Client: The target is Bm5851, from Rhabditida: MYRPLGARQKDISTRLMKPTCPDIRIKDVLHLVKNWNSAWEFNGDITVFDAGIAQYLLVDDRSHDVFFASLILGKPSLRCKLVNNEPKDVLDEEAENTFNLVGENETLEEERKEIDHLKTVLSRKGYRFIDV

The starting nanobody is: QVQLVESGGALVQPGGSLRLSCAASGFTFSNSWTRWYRQAPGKEREWVAGINGKTGKTKYEDSVKGRFTISRDDARNTVYLQMNSLKPEDTAVYYCAKYVLGSLGIVYRYWGQGTQVTVSS

This is the structural model for those sequences.
């Protein structure tokens, strides 16, 4: 059963969404992947700015977390809230859209397999990461 | 162990200048970004400026371009934010964030405790 769309909400293909922050918050993304529920509350928390020509800019940290988790899980679309304020673009142009896998703790060894899987999936979708 | 200490925040009149410092210790090398953020009361933390540790290139949020300059002193392992032509809208706690590359291609983001900048008559 689908939850009805609220005002200024739209189901948007994940291929039309664009990150505006280079930081991928690993623990937050993995938490969403492990606990992903088809429950509507996750989809309702994604905010995007309609940039025109079928392009939607991710606005905040939570929206980025959900977006990357959706890519790992192979979700083709997400229910998003449309906002009127254009987000700041923090991406480093010189790194050719290179992203950071950001950890909040230095001991992520127990999550090694999950992190390797995340990197593999995102690399196949064209995301590049800062290397050692 | 990585530690970051911001300093230089003060009360200043509109049009004034301040120089913030972010000194890192316990850190031997980084090729990634150091970024300044700020947080005004009741608002979310927002990015202000960044400097790339490998290339030295800088980026600025639009509202501070031409007024703020980020720089670094590698010998002192310190990043600076020179703030000129300060406006009341620049009032915030300023934080630096240092990105340290670890194993598995993971970047660890460290925050300082922040330094208060207040611009008012």

Consultant: Every structure and outcome here is a computational prediction, and none comes from an assay.

Client: Numbering sequentially along each chain, what does binder Lys57 to Arg, in CDR2, do?

Consultant: The modelled interface is essentially unchanged. Arg57 forms a salt bridge with target Glu93, whereas the starting design has no reliable placement on the target. That contact brings no clear gain, so the start remains our reference, the best design so far.

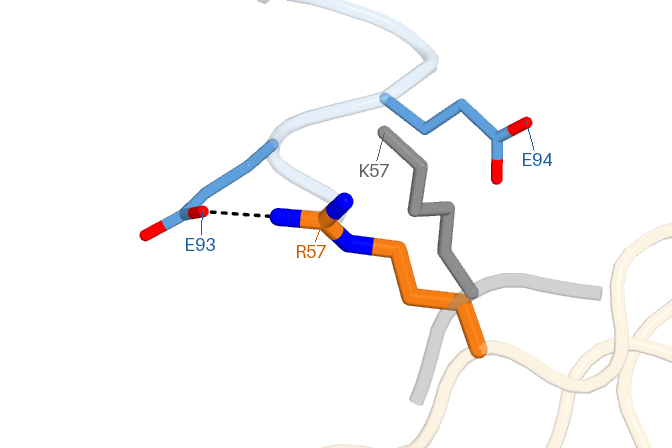
Binder Lys57 to Arg near target Glu93 and Glu94, with the old side chain gray, the new one orange and target residues blue. Only one of the repeated predictions is pictured each time, with dashes for its possible hydrogen bonds; the text goes by what most predictions agree on, which may be fewer bonds.

Client: What about binder Arg109 to Glu, in CDR3?

Consultant: It is computed to be unfavorable. The mutation reverses a charge, but neither mutant nor reference docks convincingly, so no contact explains the result.

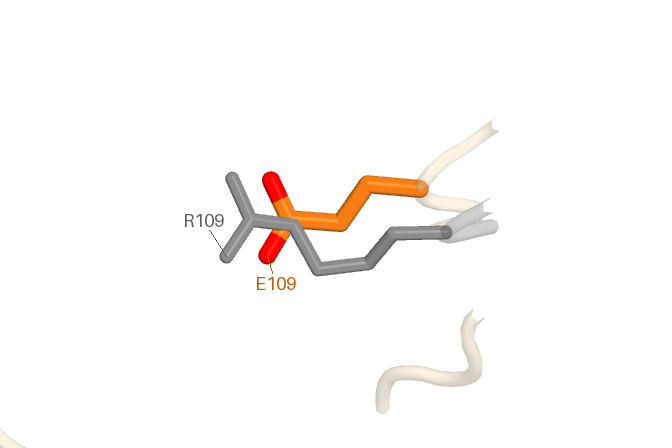
Binder Arg109 to Glu, with the old binder overlaid on the new pose and no target residue near enough to draw.

Client: And its neighbor, Tyr108 to Arg?

Consultant: The modelled interface deteriorates. An aromatic ring in CDR3 gives way to a flexible, positive side chain, but the binding geometry is uncertain with either, and so is the cause.

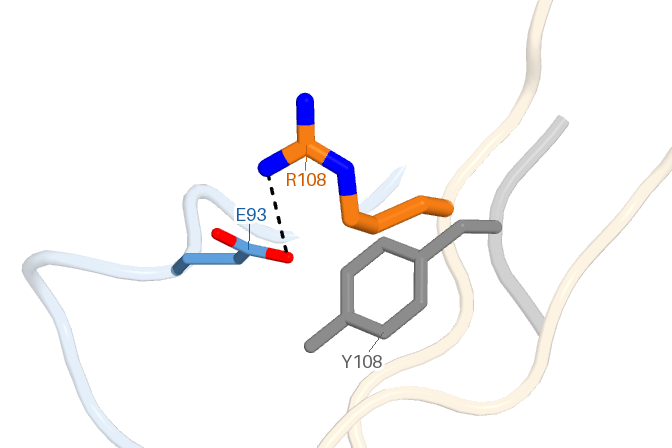
Binder Tyr108 to Arg near target Glu93, with the old binder overlaid on the new pose.

Client: Suppose the binder takes Thr55 to Ser in CDR2 together with Tyr99 to Arg in CDR3.

Consultant: That pair is computed to be unfavorable. One mutation removes a methyl group and the other trades a ring for a charge. There are no dependable contacts to interpret, and their effects cannot be separated.

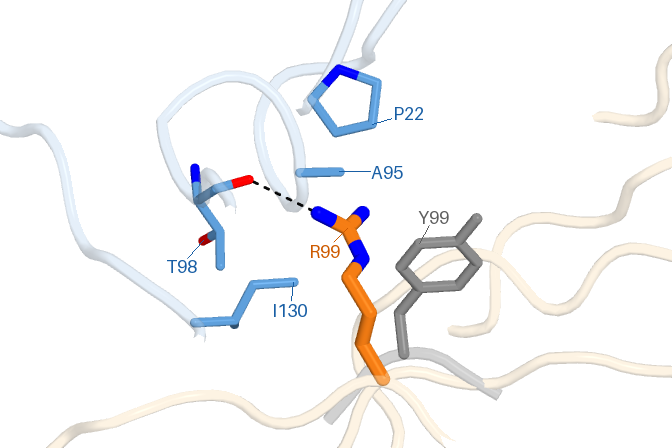
Binder Tyr99 to Arg near target Pro22, Ala95, Thr98 and Ile130, with the old binder overlaid on the new pose.

Client: How does binder Arg35 to Tyr, in CDR1, fare?

Consultant: This mutant's modelled interface deteriorates. Losing the positive charge may matter, but with neither design settled on the target, that is only a guess.

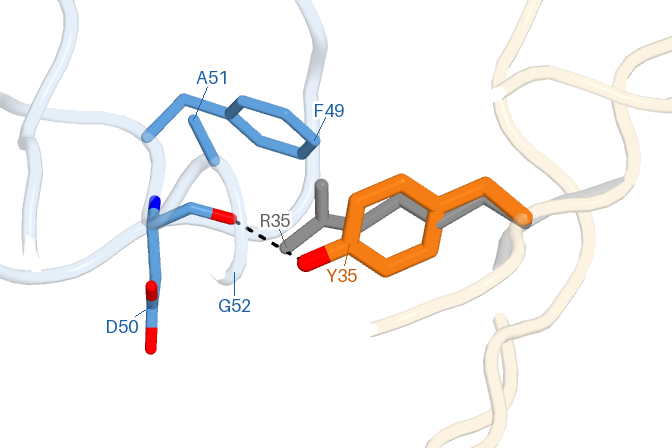
Binder Arg35 to Tyr near target Phe49, Asp50, Ala51 and Gly52, with the old binder overlaid on the new pose.

Client: What happens with binder Leu104 to Asp, in CDR3?

Consultant: The computed effect is unfavorable. A hydrophobic side chain becomes a short acid, which is generally costly to bury, though no trustworthy pose shows whether that applies here.

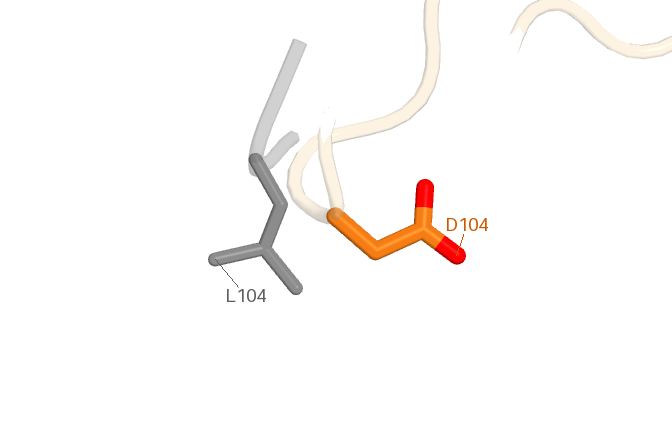
Binder Leu104 to Asp, with the old binder overlaid on the new pose and no target residue within drawing range.

Client: And Leu101 to His with Arg109 to Asn, both in the binder's CDR3?

Consultant: Together they make the modelled interface deteriorate. The loop gives up a hydrophobic side chain and a positive charge at once. Its placement stays unresolved, and neither mutation can be singled out.

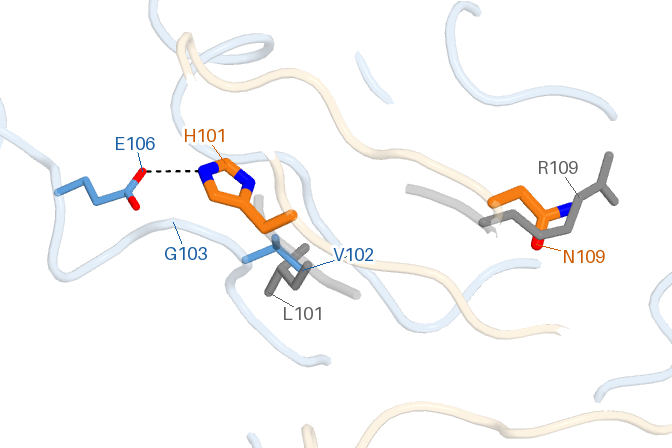
Binder Leu101 to His and Arg109 to Asn near target Val102, Gly103 and Glu106, with the old binder overlaid on the new pose.

Client: What does binder Lys59 to Leu, in CDR2, do?

Consultant: It is computed to be unfavorable. Leucine keeps hydrocarbon bulk but lacks the charged amine, and there are no reliable contacts to explain the difference. The starting design is still the reference.

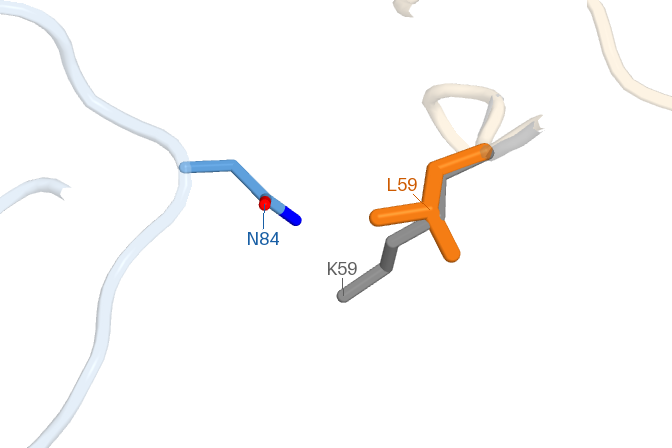
Binder Lys59 to Leu near target Asn84, with the old binder overlaid on the new pose.

Client: How about Asn52 to Tyr, in the same loop?

Consultant: The modelled interface improves. Where the reference has no settled placement, this mutant docks with Tyr52 resting against target Glu94. The broad ring may offer a useful surface to the glutamate's carbon chain. This mutant becomes the reference.

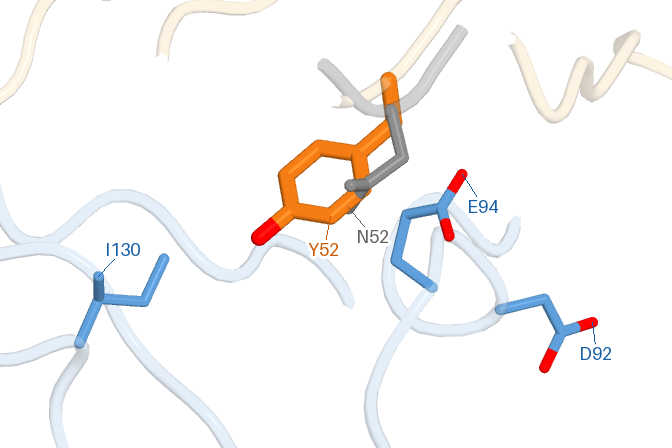
Binder Asn52 to Tyr near target Asp92, Glu94 and Ile130.

Client: What about binder Tyr99 to Phe, in CDR3?

Consultant: The modelled interface deteriorates. In the reference, Tyr99 lies against target Asp23 and hydrogen-bonds to it, while the mutant has no dependable pose. Phenylalanine lacks only the hydroxyl, which suggests that this hydrogen bond matters. Tyr99 stays.

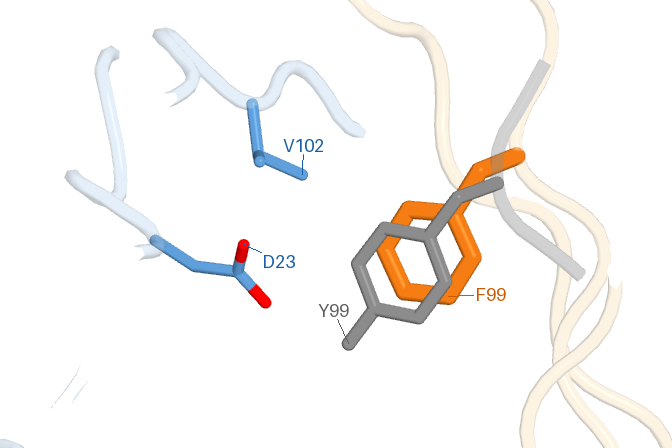
Binder Tyr99 to Phe near target Asp23 and Val102.

Client: And binder Arg109 to Leu?

Consultant: That is computed to be strongly unfavorable. Arg109 makes salt bridges with target Asp23 and Glu104, leans on Val102 and Glu104, and shares a backbone hydrogen bond with Gly103. With leucine, the docking becomes uncertain. Arginine's reach and charge probably suit this patch, consistent with the earlier glutamate and asparagine mutants, so it is kept.

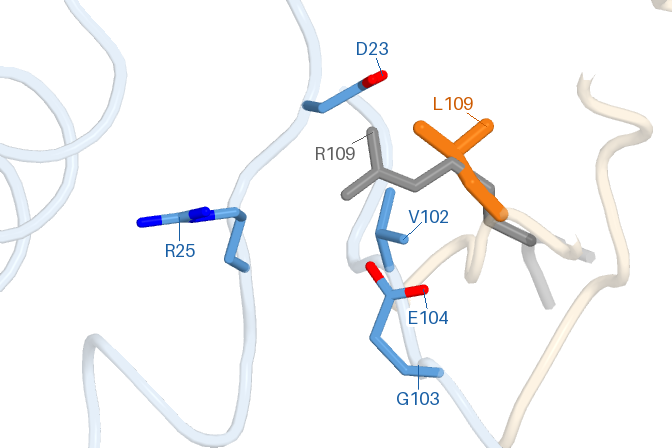
Binder Arg109 to Leu, overlaid on the earlier design's pose, near target Asp23, Arg25, Val102, Gly103 and Glu104.

Client: What comes of Gly50 to Arg plus Lys59 to Thr, in the binder's CDR2?

Consultant: The modelled interface deteriorates, and the reference stands. Gly50 has no persistent target contact and Lys59 sits against target Glu93, whereas the mutant cannot be placed reliably. Arginine might crowd the site, or threonine might fall short of the acid, but the pair does not distinguish these possibilities.

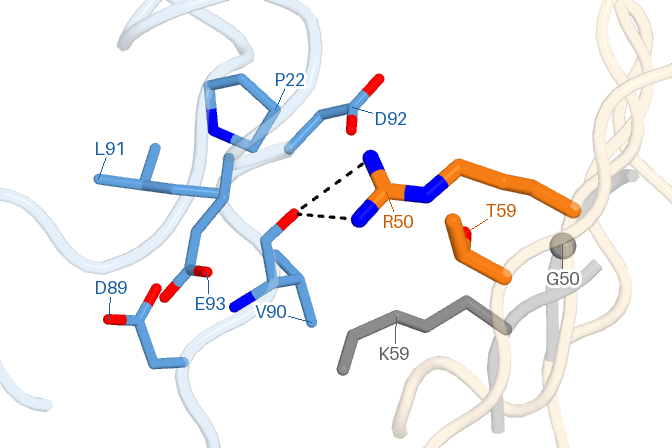
Binder Gly50 to Arg and Lys59 to Thr near target Pro22 and the stretch from Asp89 to Glu93.

Client: How does binder Tyr52 to Lys fare?

Consultant: It is computed to be favorable and becomes the reference. Tyrosine's contact with target Glu94 is replaced by lysine lying along target Asp92 and forming a salt bridge with it. A positive charge plausibly complements this acidic loop. The gain comes despite binder Arg109 now sitting close to the like charge of target Arg25.

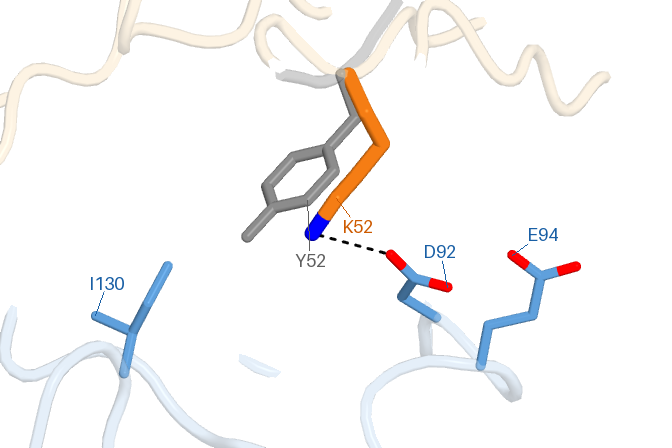
Binder Tyr52 to Lys near target Asp92, Glu94 and Ile130.

Client: What about binder Ser30 to Arg in CDR1, with Lys52 to Ser?

Consultant: The modelled interface improves greatly, and both mutations enter the reference. Position 30 makes no lasting target contact before or after. Ser52 gives up the salt bridge to target Asp92 and hydrogen-bonds to Glu94. Binder Trp33 also gains packing against target Glu93 and Glu94, and binder Arg35 against Glu93.

A smaller residue may let the acidic loop settle closer to these neighbors. Size cannot be the whole story, though, since tyrosine and lysine both do better than asparagine. Nor is serine tried alone, so the credit belongs to the pair.

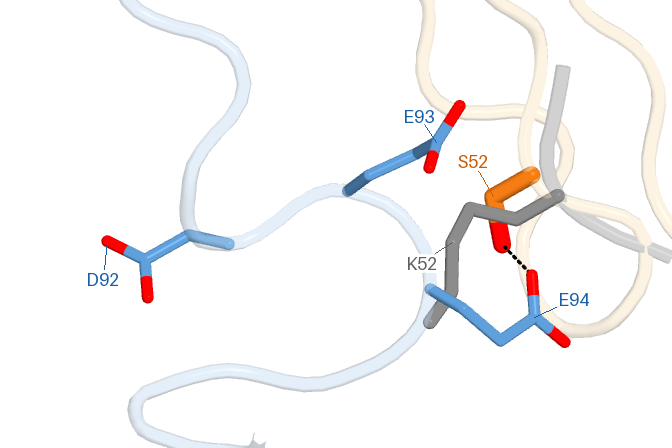
Binder Lys52 to Ser near target Asp92, Glu93 and Glu94.

Client: And binder Tyr108 to Gln?

Consultant: The modelled interface deteriorates sharply, so Tyr108 stays. Its ring rests on target Gly103 and Asn105, and the mutant loses any well-defined placement. Since arginine is also unfavorable here, a flat aromatic face probably fits this loop better than a flexible polar chain.

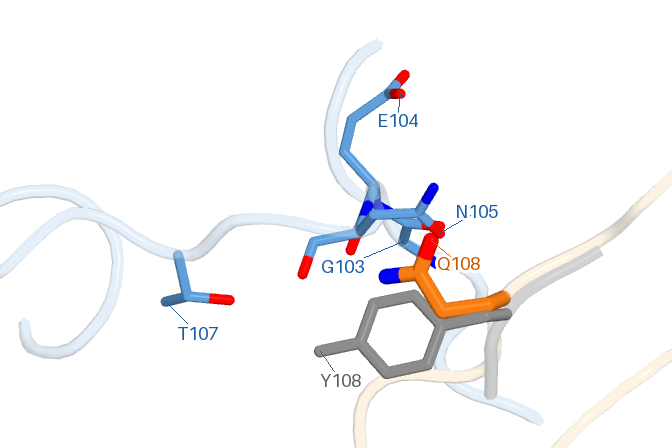
Binder Tyr108 to Gln, overlaid on the earlier design's pose, near target Gly103, Glu104, Asn105 and Thr107.

Client: Which design is best overall?

Consultant: The one that differs from the start by Ser30 to Arg and Asn52 to Ser. Its modelled interface is greatly improved and confidently placed. Its sequence is: QVQLVESGGALVQPGGSLRLSCAASGFTFRNSWTRWYRQAPGKEREWVAGISGKTGKTKYEDSVKGRFTISRDDARNTVYLQMNSLKPEDTAVYYCAKYVLGSLGIVYRYWGQGTQVTVSS

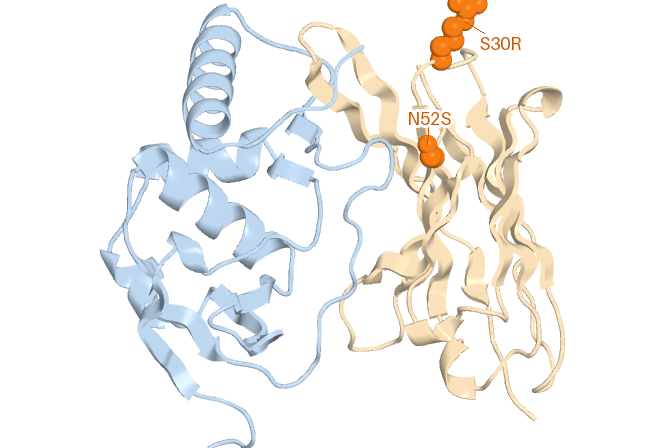
The whole final complex, with the target pale blue, the binder pale orange and the side chains that differ from the start as orange spheres.

Client: So what does this target want from a binder?

Consultant: The predictions favor hydrogen-bond donors and well-placed positive charges facing its acidic residues. Target Glu94 accepts hydrogen bonds from binder Ser52 and the backbone of Gly53 and Lys54. Binder Trp33 hydrogen-bonds to target Glu93, Arg35 pairs with target Asp23 and Glu93, and Lys59 with target Asp89. In the framework, Glu46 and Glu61 pair with target Lys88, which binder Trp47 also touches, although no mutant tests these.

In CDR3, they favor a hydroxyl-bearing ring at 99 for target Asp23, an aromatic ring at 108, and arginine at 109. In the final model that arginine rests on target Val102 without its earlier salt bridges, so its role is less certain. Hydrophobic Leu101, Leu104 and Ile106 meet target Ile130, Arg112 and Ile26 respectively, while binder Val107 pairs its backbone with target Leu101 and Gly103.

The predictions argue against acids at binder positions 104 and 109, removing the positive charge at 35, 59 or 109, and replacing Tyr99 or Tyr108. Position 52 accepts varied side chains, with serine, accompanied by Arg30, the most favored of those tried.